# Nanobody variants against a DUF4404 domain-containing protein

The target was a DUF4404 domain-containing protein from Cyanophyceae.

Target sequence: MAESKLRQLLRDLDVELQKTPGLDEKQRQHIATIRQEVEAVLAELGSRTESKQSQGHRDRIGEALGLFETSHPNLTLILEQVIDTLAGMGL

Starting nanobody, numbered sequentially along the chain: EVQLVESGGGVVQPGGSLRLSCAASGSISDIIFMAWYRQAPGKQRELVALIYKDGSTESADSVKGRFTISRVNAKDTVYLQMNSLRPEDTALYYCYMKEYSGNGFGRYWGQGTLVTVSS

A model of the two together, with the target as the first chain:
């Protein structure tokens, strides 16, 4: 359930990015970091390994929210759902 | 419930300085970031500067090098130091906090403090 939700959210993020022209390079870099963080969580779930590194993923994704808050509400909503899903997993 | 109270706004000449403060109170959970936004007459509200939980900051290009956001006392108060003020900085300045409680996001706005830059 949580793994499939995270995968769906990554797909939603990709779709929304295609509809969002005008992101600057800093914003693009933060999105790339978010993808890497979610992919790392998915890899950890596949190995059934829980580690201290997984506890920082939510905070690192949260650091992107400020760049999109108010200016990109659809991207913000997707990122919020990622954070909420990670919180539900204990991450 | 969180309340945000801004202070420090006023009238200042071009080239002058002001320091805005925002005090947070109430039941604060896990702060994601606190920020200053501004809204000039007839314009959309825009981000000025933000500070994340870990202390890292971001600023709008229009204020880089002139405005600095900072935090003291472990997340209860944020400041906006505004130097080299210009007439285009005239706006109502709002404090904002985004937090996460494990059950959802909290979004809190102050009522705003007016900054007027004119000769």
């Amino acid at each position: 359930m949580a793994e499939s939700k995270l995968r769906q959210l990554l797909r939603d993020l990709d779709v929304e990015l295609q509809k969002t022209p005008g992101l600057d390079e800093k914003q693009r870099q933060h999105i790339a970091t978010i993808r890497q963080e979610v992919e790392a969580v998915l890899a950890e779930l596949g190995s059934r390994t829980e580690s201290k590194q997984s506890q920082g993923h939510r905070d690192r994704i949260g650091e992107a929210l400020g760049l999109f808050e108010t200016s990109h509400p659809n991207l913000t909503l997707i990122l919020e759902q990622v954070i909420d899903t990670l919180a539900g997993m204990g991450l | 419930e969180v309340q945000l109270v801004e202070s420090g706004g006023g009238v200042v000449q071009p080239g002058g300085s002001l320091r805005l403060s925002c005090a947070a109170s109430g039941s604060i959970s896990d702060i994601i970031f606190m920020a200053w936004y501004r809204q000039a007459p007839g314009k959309q509200r825009e981000l000025v500067a933000l500070i994340y939980k870990d202390g890292s900051t971001e600023s709008a290009d229009s204020v880089k090098g002139r405005f600095t956001i900072s935090r003291v006392n472990a997340k209860d108060t944020v400041y906006l130091q505004m130097n080299s003020l210009r007439p285009e900085d005239t706006a109502l300045y709002y404090c904002y906090m985004k937090e996460y409680s494990g059950n959802g996001f909290g979004r809190y706005w102050g009522q705003g403090t007016l900054v007027t830059v004119s000769s």

All structures and binding outcomes here were computed, and none was measured in an experiment.

## 1. Positions 32, 52 and 106

The first variant changed I to N at position 32, Y to R at position 52 and G to S at position 106. Binder I32, in CDR1, had rested against target G62 and L65. Y52, in CDR2, had covered target E63 and G66 and hydrogen-bonded to the E63 backbone, while G106, in CDR3, had no consistent partner.

Predicted binding was far weaker than for the starting design, which remained the running best. No reliable binding arrangement emerged. Glycines leave flat patches on a helix that suit nonpolar side chains and rings, so the polar replacements may have fitted poorly, although no single substitution could be blamed.

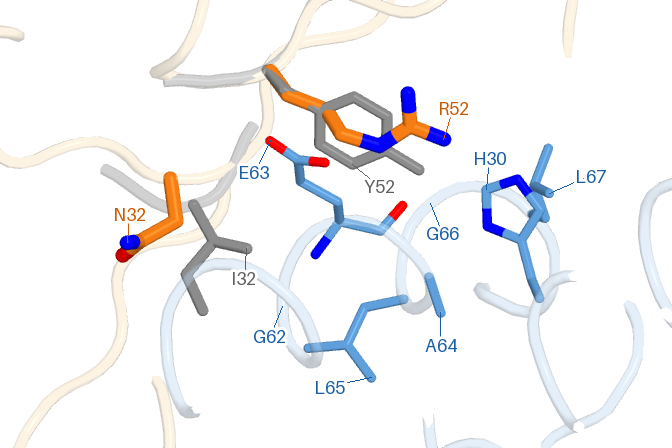
Y to R at 52 and I to N at 32, overlaid on the earlier pose near target G62, E63, L65 and G66, with old side chains gray, new ones orange and target residues blue. These views use one predicted model apiece and draw its polar contacts as dashes; the text follows the consensus of the predictions, so the two can differ.

## 2. Positions 33, 53 and 58

This variant combined F to S at position 33, K to N at position 53 and E to K at position 58. Binder F33, in CDR1, had lain across target L65, G66 and E69. In CDR2, K53 had formed a salt bridge with target D59, and E58 with target K26.

The variant came out far behind in the prediction, and its position on the target was uncertain. It removed an aromatic surface, neutralized one charge partner and put a positive charge opposite target K26, any of which could have mattered.

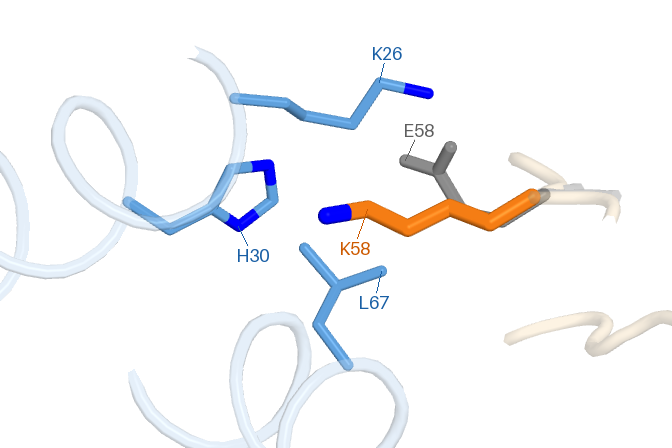
E to K at 58, overlaid on the earlier pose beside target K26, H30 and L67.

## 3. Positions 33, 52 and 107

F to S at position 33 was paired with Y to I at position 52 and R to Y at position 107. The binder's F33 and Y52 rings had both touched target G66, and R107, in CDR3, had formed a salt bridge with target E80.

The modelled interaction got much weaker, leaving no trustworthy contacts to inspect. Serine and isoleucine probably could not replace the broad rings along the helix, and tyrosine offered E80 no positive charge.

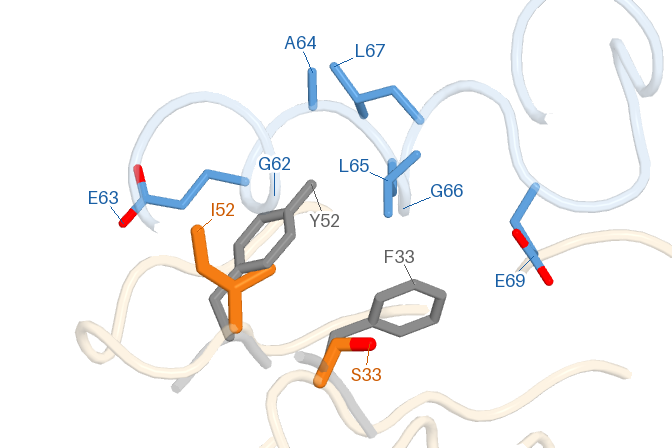
Y to I at 52 and F to S at 33, overlaid on the earlier pose along target G62 to L67 and E69.

## 4. Position 96

The only substitution was Y to H at position 96, at the base of CDR3. The binder's tyrosine had leaned against target E69 and hydrogen-bonded to it.

Histidine was predicted to destabilize the complex greatly, and the nanobody could not be placed with confidence. Histidine can also form hydrogen bonds, but its smaller, more polar ring may have filled the space beside E69 less well.

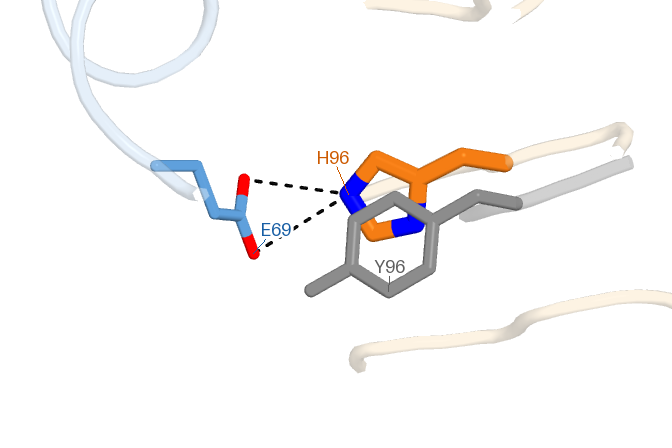
Y to H at 96, next to target E69.

## 5. Positions 33, 96 and 100

Here the substitutions were F to L at position 33, Y to H at position 96 and Y to D at position 100. Binder F33 and Y96 had both touched target E69. Y100, in CDR3, had rested on target D84 and A87 and hydrogen-bonded to D84.

Predicted binding was again far weaker, with no dependable model of the complex. Histidine at 96 had been enough for such a drop by itself, so little could be learned about the other substitutions, although an aspartate near target D84 would be expected to repel it.

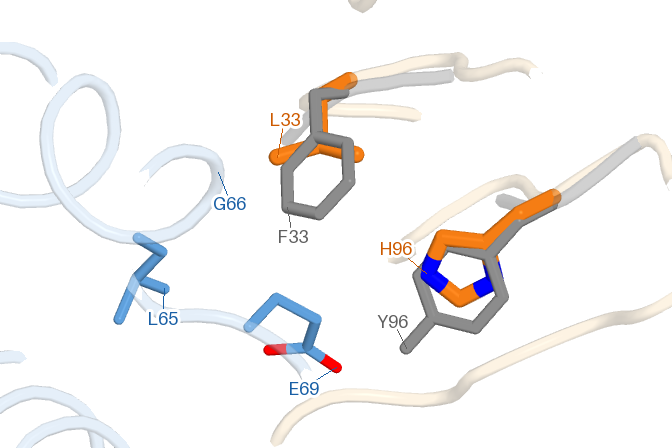
F to L at 33 and Y to H at 96, overlaid on the earlier pose near target L65, G66 and E69.

## 6. Positions 105 and 107

Two conservative substitutions were made in CDR3: F to Y at position 105 and R to K at position 107. Binder F105 had sat against target E80 and I83, and R107 had paired with E80.

The variant came out behind in the prediction, and its contacts were uncertain. The added hydroxyl may have been unwelcome near I83, or lysine may have lacked arginine's reach and broad charged head.

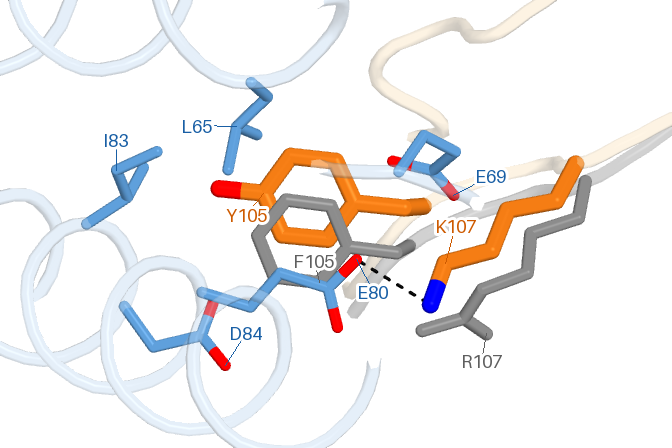
F to Y at 105 and R to K at 107, near target E69, E80 and I83.

## 7. Positions 56 and 58

In CDR2, S to K at position 56 accompanied E to D at position 58. Binder S56 had only grazed target E63, while E58 had paired with target K26.

Predicted binding was essentially unchanged, and the starting design stayed the running best. K56 formed a salt bridge with E63, and D58 kept the one with K26. The new charge pair may have been worth little in competition with water, or the shorter acid may have offset it.

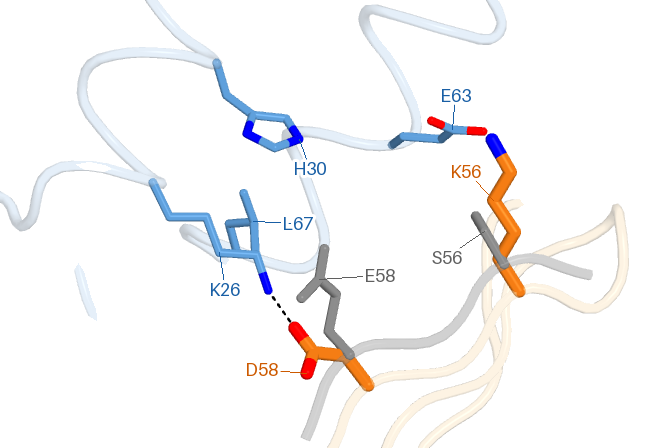
E to D at 58 and S to K at 56, with target K26, H30, E63 and L67.

## 8. Positions 32, 58 and 96

This variant carried I to L at position 32, E to D at position 58 and Y to F at position 96. Binder I32 had touched target G62 and L65, E58 had paired with target K26, and Y96 had both packed against and hydrogen-bonded to target E69.

The modelled interaction got stronger, and all three substitutions passed into the new running best. L32 only brushed L65, D58 still paired with K26, and F96 lay against E69 without a hydrogen bond. Binder Y52 also lost its bond to the target E63 backbone.

These contacts did not explain the gain. Set beside the histidine result, however, they suggested that position 96 depended more on a six-membered aromatic ring than on hydrogen bonding.

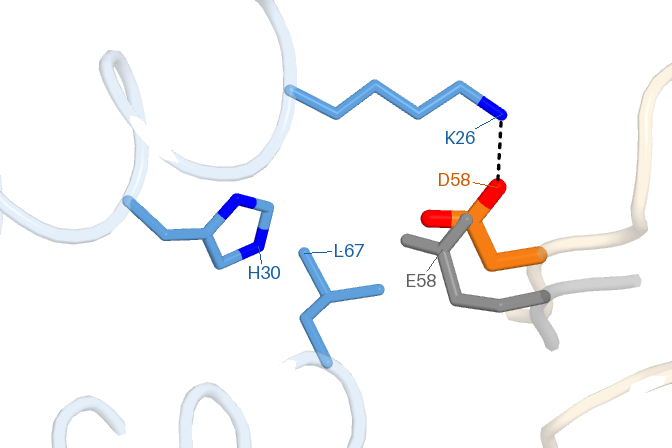
E to D at 58, beside target K26, H30 and L67.

## 9. Position 107

R to F at position 107 was tested alone. In the running best, this binder arginine formed salt bridges with both target E69 and E80.

The variant fell far behind in the prediction and had no well-defined placement. An uncharged ring could not compensate the neighboring glutamates, which probably made this a poor site for a hydrophobic residue.

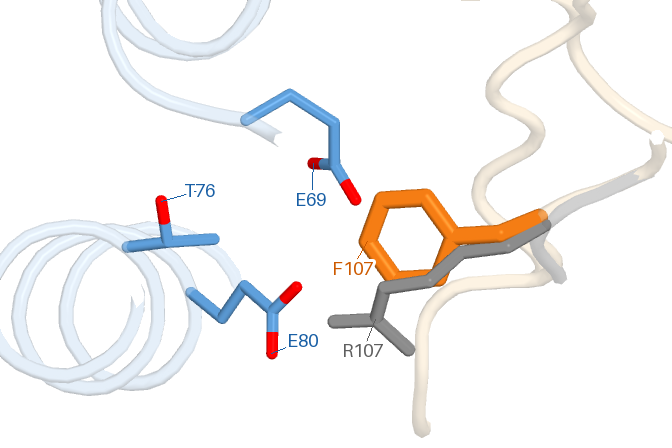
R to F at 107, overlaid on the earlier pose near target E69, T76 and E80.

## 10. Position 98

The next substitution was K to A at position 98, in CDR3. The binder's lysine had lain against target E69 and E80 and formed salt bridges with both.

Alanine was predicted to destabilize the complex, and the resulting arrangement was unreliable. It removed both the charge and the long side chain, and R107 apparently could not serve this acidic patch alone.

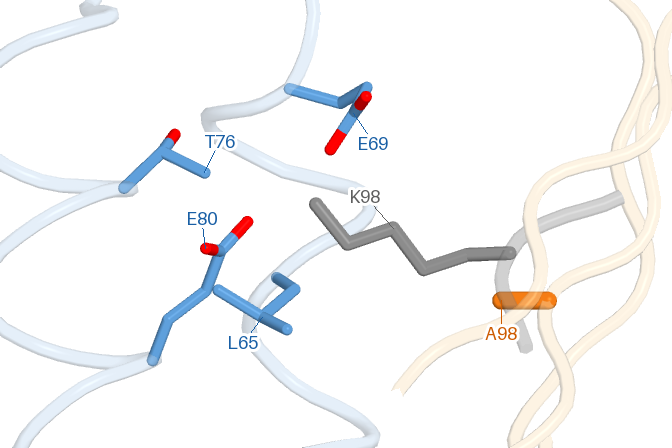
K to A at 98, among target L65, E69, T76 and E80.

## 11. Positions 52, 98 and 107

Y to R at position 52 came with K to R at position 98 and R to P at position 107. Binder Y52 had rested on target E63, while K98 and R107 had shared target E69 and E80.

The modelled interaction weakened sharply, and no convincing complex was obtained. Proline removed a charge and may have distorted CDR3, while position 52 lost its ring. Whether arginine would be tolerated at 98 remained open.

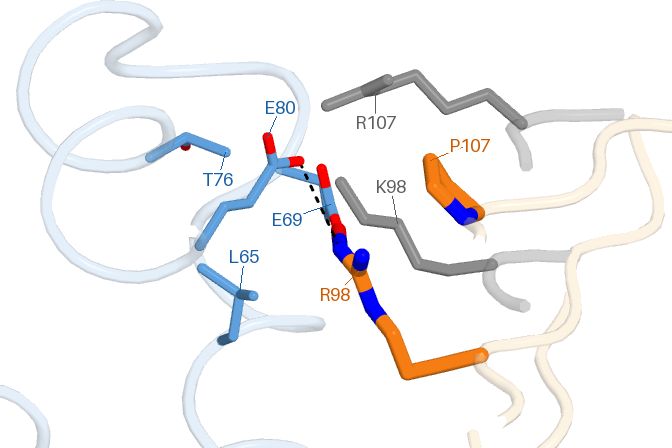
K to R at 98 and R to P at 107, near target L65, E69, T76 and E80.

## 12. Position 105

This variant changed only F to K at position 105, where the binder's ring had packed against target E80 and I83.

Predicted binding was far weaker, and the contacts could not be assigned. Although target E80 and D84 were nearby, a positive charge did not make up for the ring. The position probably needed to cover nonpolar surface around I83.

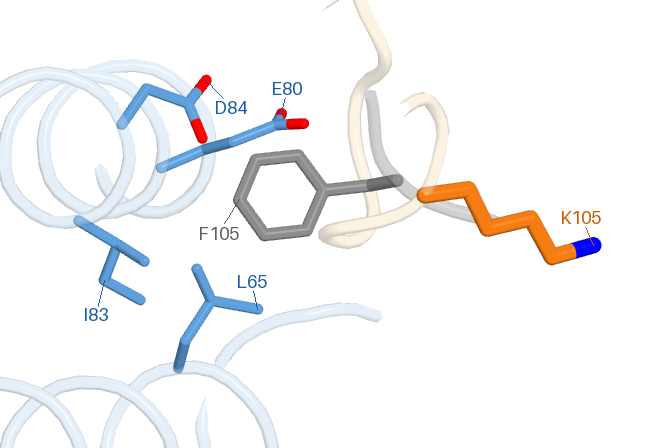
F to K at 105, with target L65, E80, I83 and D84.

## 13. Positions 32, 33 and 107

The substitutions were L to S at position 32, F to S at position 33 and R to Y at position 107. Binder L32 had lightly touched target L65, F33 had covered L65, G66 and E69, and R107 had bridged target E69 and E80.

This combination came out far behind in the prediction, without a settled binding mode. An aromatic residue at 107 had already fared as badly alone, so the cost of stripping nonpolar surface from CDR1 could not be separated out.

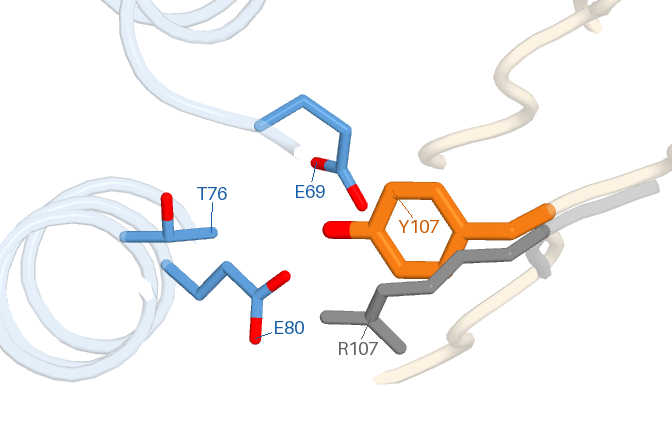
R to Y at 107, overlaid on the earlier pose near target E69, T76 and E80.

## 14. Positions 30 and 54

D to E at position 30, in CDR1, was combined with D to S at position 54, in CDR2. Each binder aspartate had sat near another acid, D30 by target D59 and D54 by target E63.

The pair was predicted to stabilize the complex, and the variant became the running best. E30 reached a salt bridge with target R58, though it remained close to D59. S54 hydrogen-bonded to E63, and binder Y52 regained its bond to the E63 backbone. Relief of repulsion and the longer acid's reach were both plausible contributors.

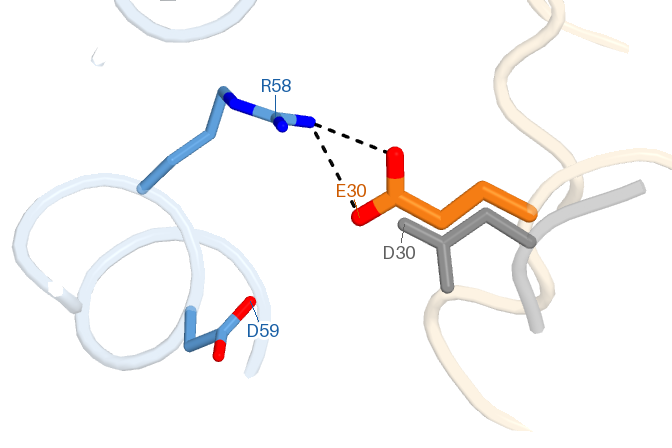
D to E at 30, beside target R58 and D59.

## 15. Position 58

D to E at position 58 restored the starting residue. The binder's aspartate had packed against target K26 and formed a salt bridge with it.

The variant came out ahead in the prediction and took over as the running best. E58 kept the salt bridge, hydrogen-bonded to target H30 and touched target L67. Elsewhere, binder Y52 bonded to the target G66 backbone, binder S59 made a backbone hydrogen bond with K26, and binder K98 touched target L65.

The extra methylene probably let the acid reach more partners and seat CDR2 better. This also hinted that the gain in variant 8 had come from its other substitutions, although the background had since changed.

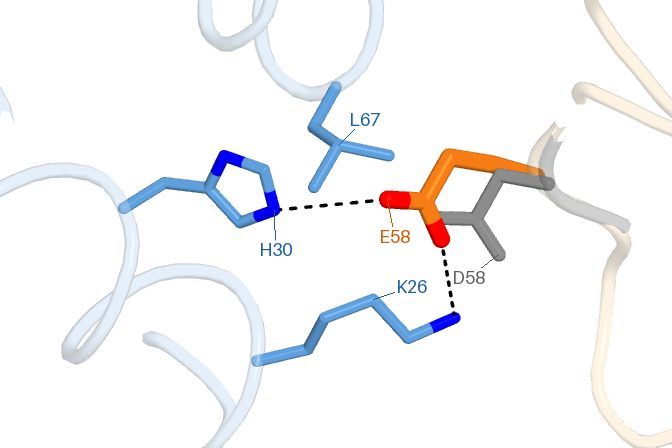
D to E at 58, with target K26, H30 and L67.

## 16. Positions 105 and 107

This variant combined F to R at position 105 with R to K at position 107. Binder F105 had covered target E80 and I83, and R107 had paired with target E69 and E80.

The modelled interaction got far weaker, and the placement was doubtful. As with lysine at 105, putting a charge on nonpolar surface was a likely cause, though the substitution at 107 may have added to it.

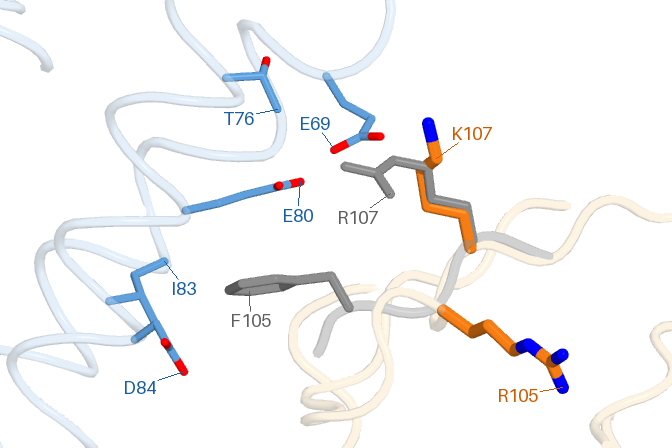
R to K at 107 and F to R at 105, overlaid on the earlier pose near target E69, E80 and I83.

## 17. Positions 33, 56 and 100

F to W at position 33 was joined by S to T at position 56 and Y to E at position 100. Binder F33 had lain on target L65, G66 and E69, S56 had skimmed target E63, and Y100 had touched target D84 and A87, hydrogen-bonding to D84.

Predicted binding was much weaker, with no credible interface to examine. Tryptophan may have been too bulky against the helix, and glutamate may have repelled D84, but neither was tested alone.

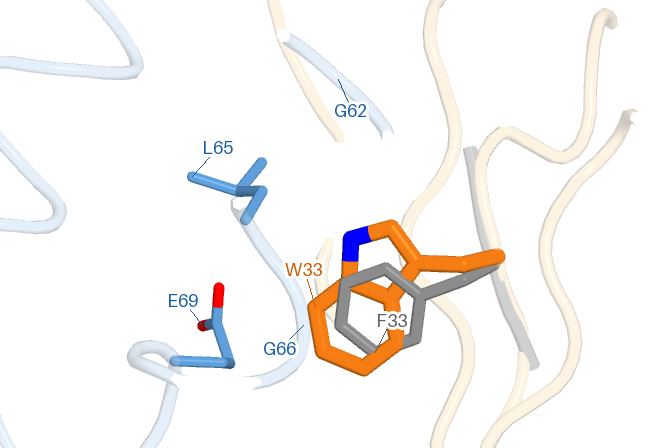
F to W at 33, overlaid on the earlier pose near target G62, L65, G66 and E69.

## The best design

Variant 15 was the overall best. It differed from the start by D to E at position 30, I to L at position 32, D to S at position 54 and Y to F at position 96. Its predicted binding was far stronger than the starting design's, although the modelled interface was only moderately confident.

Final sequence: EVQLVESGGGVVQPGGSLRLSCAASGSISEILFMAWYRQAPGKQRELVALIYKSGSTESADSVKGRFTISRVNAKDTVYLQMNSLRPEDTALYYCFMKEYSGNGFGRYWGQGTLVTVSS

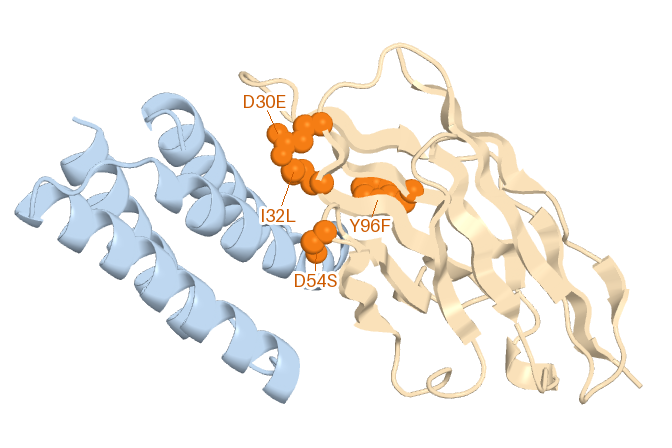
The whole final complex, with the target pale blue, the binder pale orange and the side chains that differ from the start as orange spheres.

## What the target wants from a binder

The predictions favored positive side chains at binder positions 98 and 107, facing target E69 and E80, with aromatic rings around them. Single substitutions supported keeping K98, R107 and F105, the last against target I83. At position 96, phenylalanine or tyrosine was preferred to histidine. F33 and Y52 lay along the target helix around G66, and Y100 met target D84 and A87. Every variant that replaced one of these three had much weaker predicted binding, but each also carried other substitutions.

Toward the edge, the predictions favored glutamate over aspartate at binder position 58, reaching target K26, H30 and L67. They also favored, as a pair, glutamate at 30 facing target R58 and serine at 54 facing target E63.

They argued against removing the positive charge at 98 or 107, placing a charge at 105 and, less certainly, putting acids opposite target E63 or D84. An extra salt bridge or hydrogen bond did not by itself guarantee stronger predicted binding.